Engineer: The target is an Rdx family protein from Natronomonas: MVSVDIEYCAPCGLAGTAVTTRRVLVDRLRGYDEVDGVRVEPTHEMVFGVRVGGDRVWTVDPTDRVDPMEAVAAVRTWLRA

The starting nanobody, numbered sequentially along its chain, is: EVQLVESGGGLVQPGRSLTLSCAASGFISDNDLMGWYRQAPGKQRELVAAILSEAPRRADSVKGRFTISRDNAKNSIYLQMNSLRPEDTALYYCAKASSLEGRFTEASSYDYWGQGTQVTVSS

Co-folded model of the target and the binder:
């Protein structure tokens, strides 16, 4: 079992973006029984990224547009070992 | 559009270390899947290690001995090889995937390949 964690820069005001990204990941990772859950994690770092089992598999600059489907592709690629 | 050049191979004694480098001459994103493969004479090319963003994976045969890393500022990935054994003797290839549609463990998922650097571990 692994967790998927979305880390986001809370001082950057990205909580809404993180919640939207979580919803997309939950929907698109249905059928991956090894996924324990998808969580959002505030941080003070200038980051927006996704971890699987503690390892960051996808990241964007917090000032750039976040495309949740890019995060989906990265997580799926990593899970399809 | 992307060219990959490996370096750092050579002849070393068992128990020694080497660092392989792979420099890319095109765009490499933080989110690109990259890997190291090796091929010994008479054997199929096999995955050694892969990295997606900051997430490394290593083949069981090299776990604890080899470390993959990425330096996006230098447009490069590295393979630190410690405690080298004669069975690590092979031609080592750097690879990059053009998309995240496949599996990171399958060589067919990688579209760009370097020419390879030879590692020979012998007394």
């Amino acid at each position: 079992m692994v967790s998927v964690d979305i880390e986001y820069c809370a001082p950057c005001g990205l909580a809404g973006t993180a919640v939207t990204t979580r919803r997309v990941l939950v929907d698109r990772l249905r059928g991956y029984d090894e996924v324990d859950g998808v969580r959002v994690e505030p941080t003070h770092e200038m980051v927006f990224g996704v971890r699987v089992g503690g390892d960051r598999v996808w990241t964007v600059d917090p000032t750039d547009r976040v495309d949740p489907m890019e995060a989906v592709a990265a997580v799926r690629t990593w899970l399809r070992a | 559009e992307v060219q990959l050049v490996e370096s750092g191979g050579g002849l070393v004694q068992p128990g020694r270390s080497l660092t392989l480098s792979c420099a890319a001459s095109g765009f490499i994103s933080d989110n690109d899947l990259m890997g190291w493969y090796r091929q010994a004479p008479g054997k199929q090319r096999e995955l050694v290690a892969a990295i997606l963003s900051e997430a490394p994976r290593r083949a069981d045969s090299v776990k604890g001995r080899f470390t993959i890393s990425r330096d996006n500022a230098k447009n490069s990935i590295y393979l630190q090889m410690n405690s080298l054994r004669p069975e690590d003797t092979a031609l080592y290839y750097c690879a990059k995937a053009s998309s995240l549609e496949g599996r990171f463990t399958e060589a067919s998922s990688y579209d760009y390949w370097g020419q390879g650097t030879q590692v020979t571990v012998s007394s």

Analyst: All structures and outcomes here are computed, with nothing measured by experiment.

Engineer: What does D30S in CDR1 do?

Analyst: It is predicted to be helpful, and this variant becomes the incumbent, the design that later mutations build on and are compared with. Aspartate and serine both just graze target T59, so the contacts don't explain the gain.

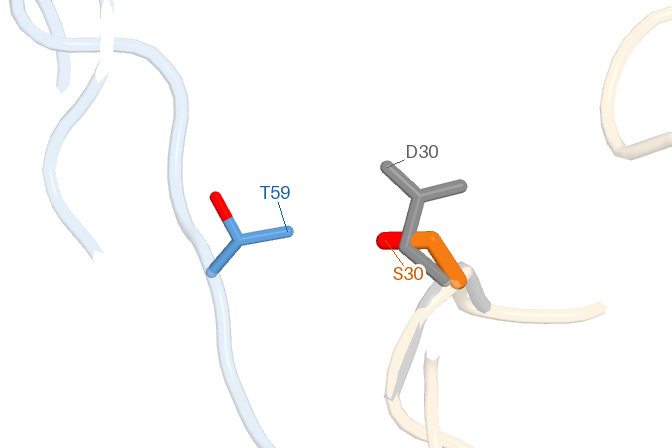
D30S beside target T59, with the old side chain gray, the new one orange and the target blue. The close-ups each come from a single predicted structure, whose polar contacts are dashed; a bond that most other predictions lack is treated as absent in the text.

Engineer: And P56T in CDR2?

Analyst: Also helpful in the prediction, and it carries forward. Proline brushes target D55 and W78, threonine only W78. Elsewhere, binder F104 now rests on target W78, and the backbone hydrogen bond to target T77 passes from binder L100 to G102. Binder R57 and R103 lose their bonds to the target backbone. Removing the rigid proline may let the interface resettle.

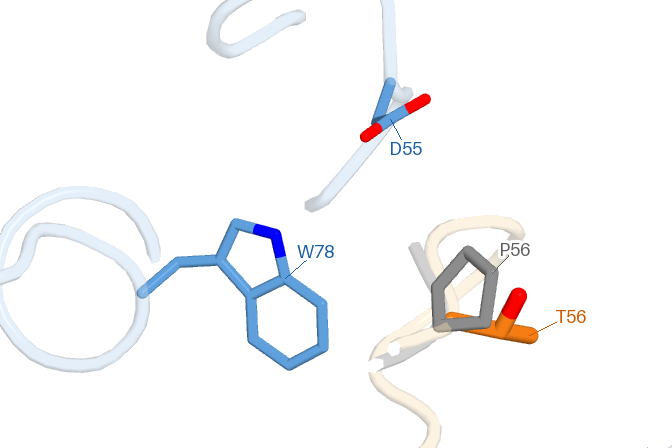
P56T with target D55 and W78.

Engineer: How does S53Y in CDR2 fare?

Analyst: It is predicted to be harmful, so serine stays. Serine sits against target V57, while tyrosine also reaches R56 and T59, and binder L33 meets target W78. The added contact brings no benefit, perhaps because the ring is too bulky beside this strand.

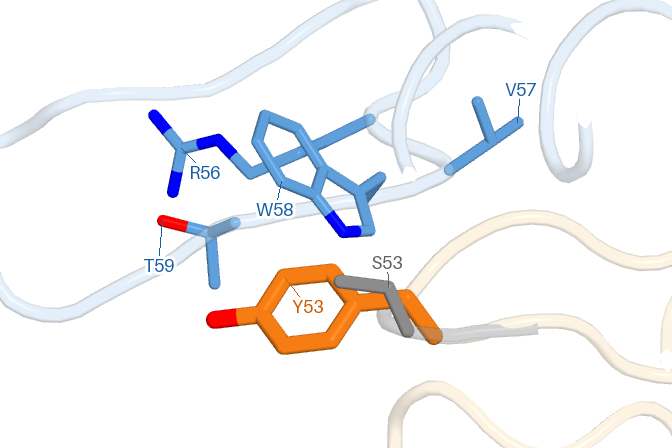
S53Y with target R56, V57, W58 and T59.

Engineer: What about A55P in the same loop?

Analyst: The prediction is that it is very harmful. Alanine nestles against target D55 and W78 and forms a backbone-to-backbone hydrogen bond with target R56. The variant has no reliable pose. Proline lacks a backbone NH and adds a ring, either of which could upset that pairing.

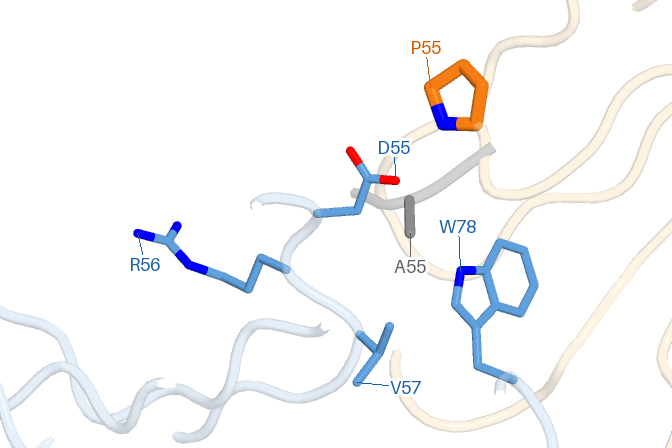
A55P laid onto the earlier pose, with target D55, R56 and W78.

Engineer: And L52Y, also in CDR2?

Analyst: That is predicted to be severely harmful. Leucine lies on a hydrophobic patch of target V57, A74 and W78, where strand meets helix. The variant cannot be placed with confidence; a longer, flat side chain with a polar tip probably fits poorly.

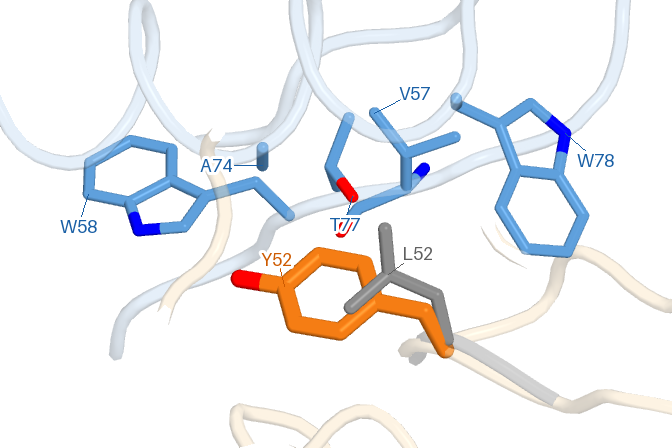
L52Y laid onto the earlier pose, with target V57, A74 and W78.

Engineer: What happens with A55H?

Analyst: It comes out as very harmful. Alanine's contacts with target D55, R56 and W78 give way to an uncertain pose, suggesting too little room for an imidazole ring.

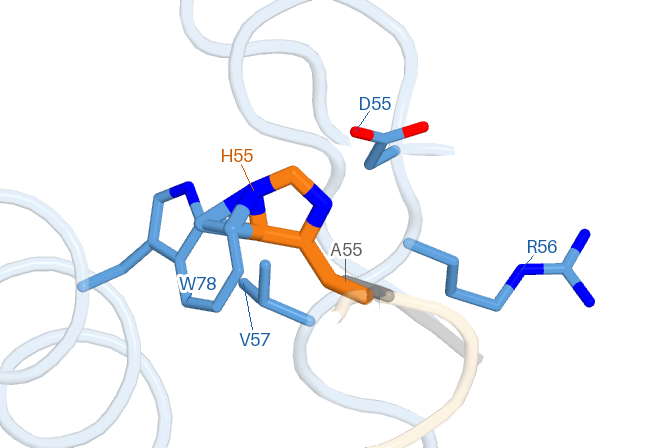
A55H with target D55, R56, V57 and W78.

Engineer: How about S53R?

Analyst: Strongly harmful, by the prediction. Serine rests on target V57, whereas arginine yields no dependable arrangement. Taken with tyrosine, this points to a preference for a small residue, with charge possibly adding to the cost.

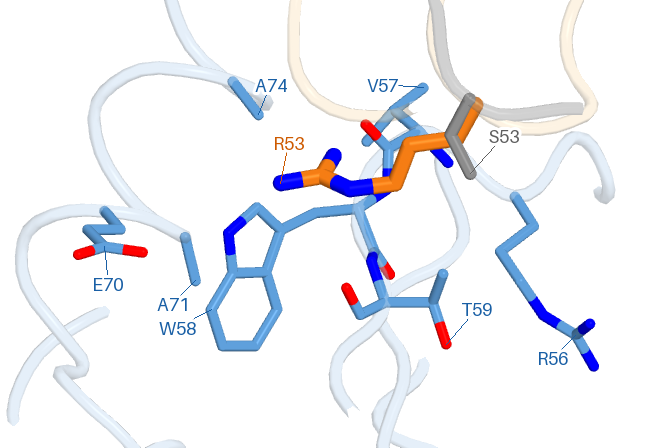
S53R laid onto the earlier pose, with target residues including R56, V57 and E70.

Engineer: What does L100W do in CDR3?

Analyst: It is predicted to be harmful. Leucine lies along the target helix at A73, A74 and T77. Tryptophan keeps both alanines and reaches target W58, but trades packing on T77 for a backbone hydrogen bond. The large indole may suit this helix surface less well.

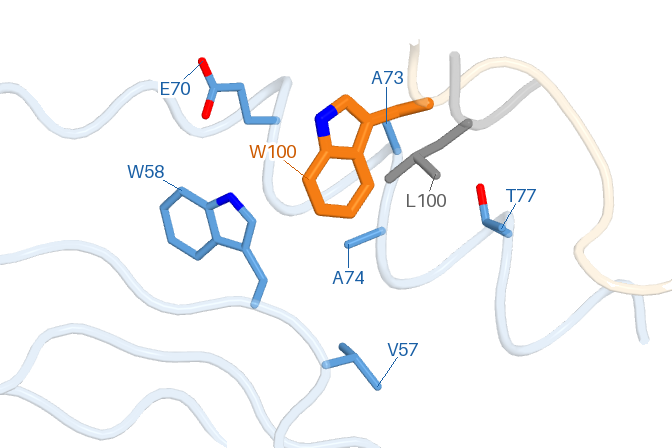
L100W with target W58, A73, A74 and T77.

Engineer: And F104P, further along CDR3?

Analyst: This mutation is predicted to be helpful, and joins D30S+P56T in the incumbent. Proline leans on target W78 as phenylalanine does. Binder R57 regains its hydrogen bond to that residue's backbone, and the backbones of binder L100 and G102 now bond to target R80. Losing the large ring may let the loop settle closer.

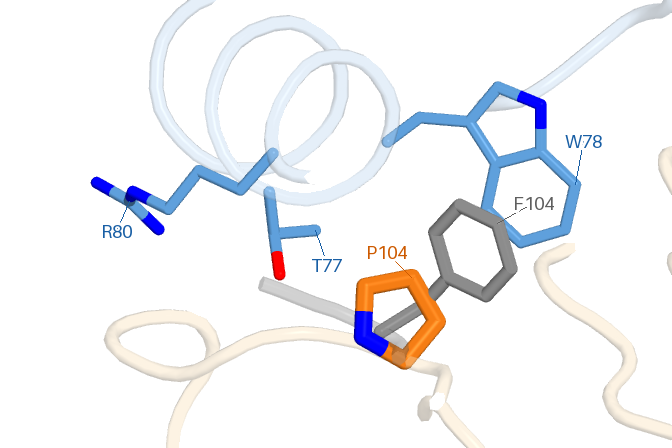
F104P with target T77, W78 and R80.

Engineer: What comes of A55L?

Analyst: A very harmful result is predicted. No trustworthy pose replaces alanine's fit against target D55 and W78. Leucine is nonpolar too, so size is the likely problem.

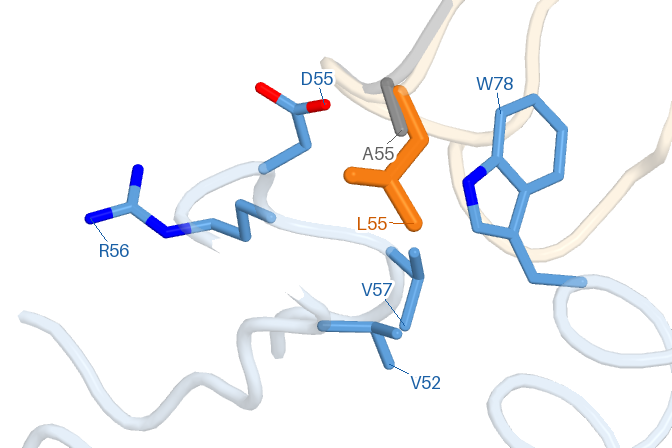
A55L laid onto the earlier pose, with target V52, D55, R56 and W78.

Engineer: How does N31D in CDR1 turn out?

Analyst: It is predicted to be highly harmful. Asparagine lies against target W58 and hydrogen-bonds to the backbone of target T59, while the variant has no convincing placement. Aspartate has a similar shape but is charged and lacks the amide hydrogen donor, which that bond may need.

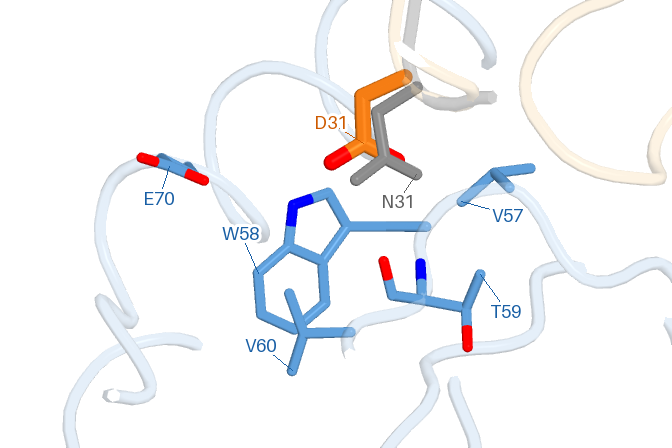
N31D laid onto the earlier pose, with target W58, T59 and E70.

Engineer: And L100P?

Analyst: Predicted to be harmless, with no real change, so the incumbent keeps leucine. Proline only skims target A73, A74 and T77, and binder E101 and G102 lose their backbone bonds to target R80. New packing may compensate: binder L52 meets target T77, and binder E101 meets target A73 and R76.

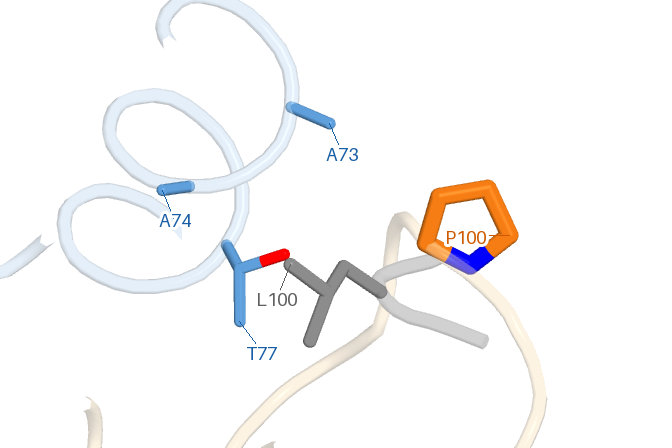
L100P with target A73, A74 and T77.

Engineer: What about G102D in CDR3?

Analyst: This round's mutation is predicted to be harmful. Glycine's backbone bonds to target T77 and R80, whereas aspartate merely brushes T77. Binder L100 also loses its bond to R80, although binder E101 gains one to T77 and binder P104 reaches target A81. The loop may need glycine's backbone freedom.

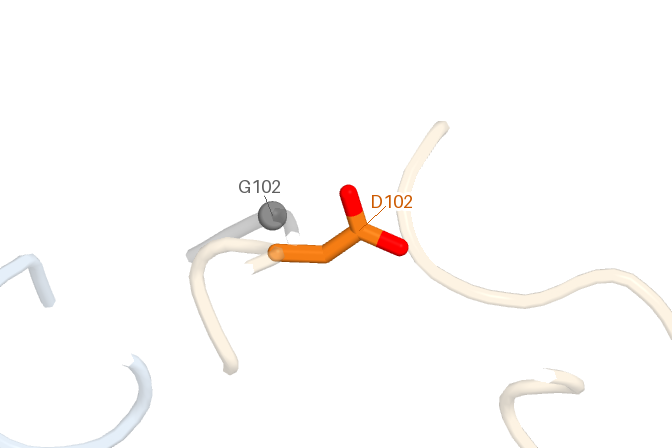
G102D, with no target residue near enough to draw.

Engineer: How does N31S compare?

Analyst: It is predicted to be harmful, though less so than aspartate. Serine makes only glancing contact with target W58 and T59, losing asparagine's packing and hydrogen bond. It is probably too short.

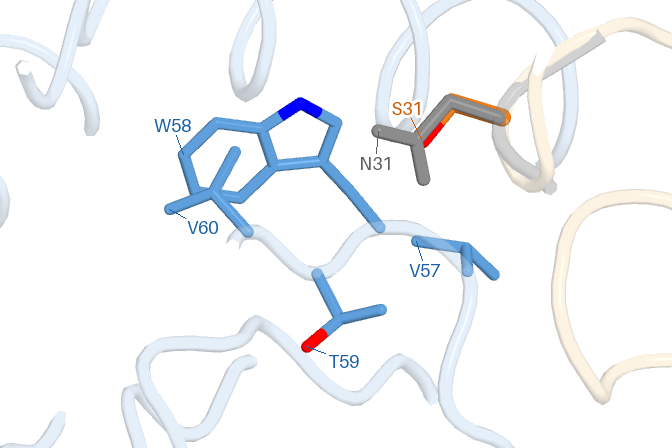
N31S with target V57, W58, T59 and V60.

Engineer: And P104S?

Analyst: The prediction is harmless but no better, so proline stays. Packing shifts from target W78 to R80. The backbone of binder R103 gains bonds to target T77 and R80, while binder L100 and E101 lose theirs to R80, and L100 swaps packing on T77 for a backbone bond. The loop seems to have more than one workable arrangement with a small residue here.

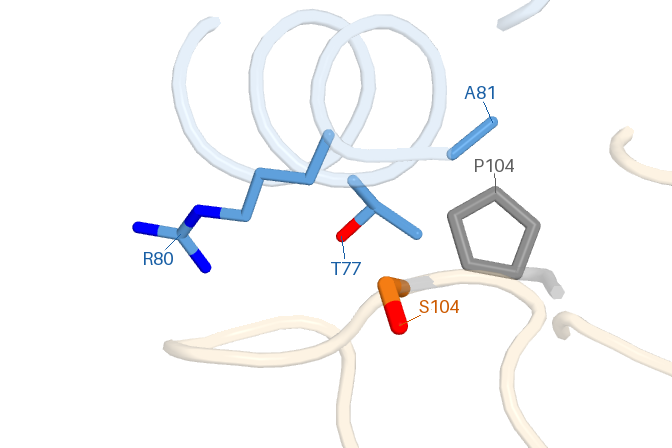
P104S with target T77, R80 and A81, the old binder laid onto the new pose.

Engineer: What does L52I do?

Analyst: It is predicted to be harmful. Both isomers touch target V57, A74 and W78, so the contacts leave this unexplained. Given the tyrosine result, the patch may be sensitive to side-chain shape.

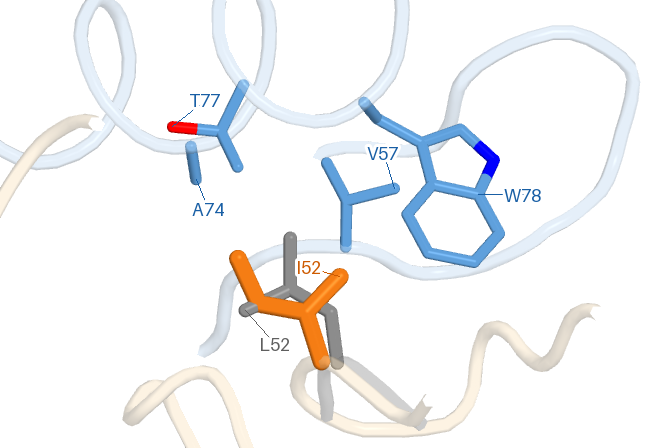
L52I with target V57, A74, T77 and W78.

Engineer: How about A55I?

Analyst: Very harmful, according to the prediction. The pose is again uncertain, as with proline, histidine and leucine. Alanine's place by target D55 and W78 appears too tight for larger residues.

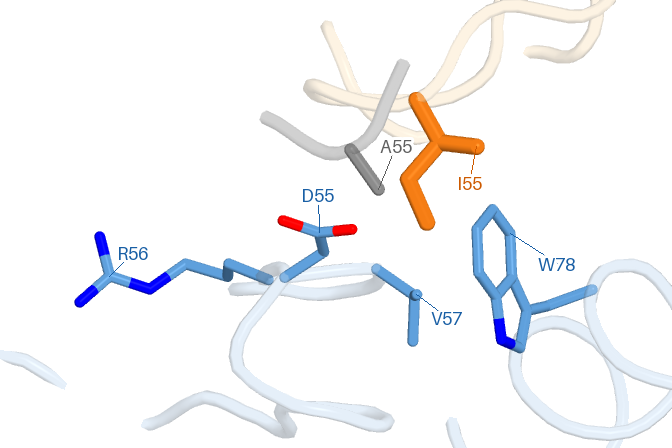
A55I with target D55, R56, V57 and W78.

Engineer: And R57K in CDR2?

Analyst: It is predicted to be harmless, essentially a tie, and the incumbent stands. Lysine keeps arginine's packing on target W78 and loses the hydrogen bond to its backbone, but reaches target A81. That bond seems replaceable.

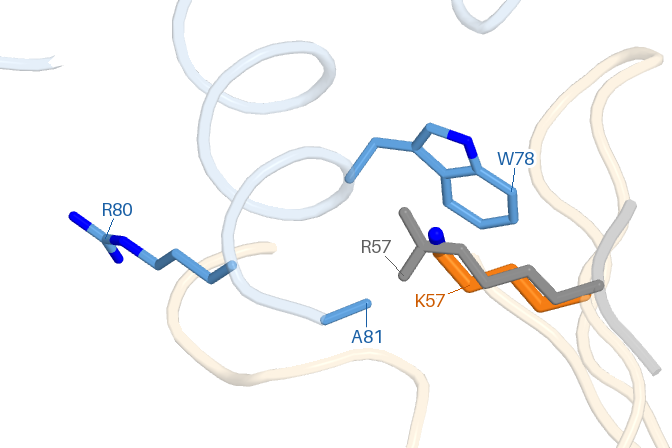
R57K with target W78, R80 and A81.

Engineer: Which design ranks highest overall?

Analyst: D30S+P56T+F104P, which ranks far above the start and has a confidently predicted interface: EVQLVESGGGLVQPGRSLTLSCAASGFISSNDLMGWYRQAPGKQRELVAAILSEATRRADSVKGRFTISRDNAKNSIYLQMNSLRPEDTALYYCAKASSLEGRPTEASSYDYWGQGTQVTVSS

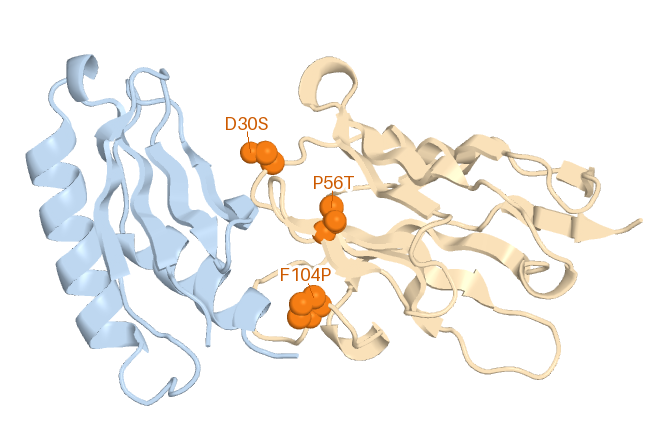
The whole final complex, target pale blue and binder pale orange, with the side chains of D30S+P56T+F104P as orange spheres.

Engineer: So what does this target want from a binder?

Analyst: The predictions favor CDR2 lying close along the target strand. Binder E54 and A55 pair their backbones with target R56, and E54 adds a salt bridge to it. The preferred binder residues are alanine at 55, a small serine at 53, and leucine at 52 for the patch of target V57, A74 and W78. In CDR1, binder N31 offers a neutral amide to target W58 and T59.

CDR3 covers the target helix and R80, with leucine or proline favored at binder 100, glycine at 102 for backbone hydrogen bonds, and proline or serine at 104. Serine at binder 30 and threonine at 56 help despite little direct contact, and 57 takes arginine or lysine. The predictions argue against bulk at binder 53 and 55, tyrosine or isoleucine at 52, aspartate or serine at 31, tryptophan at 100 and aspartate at 102.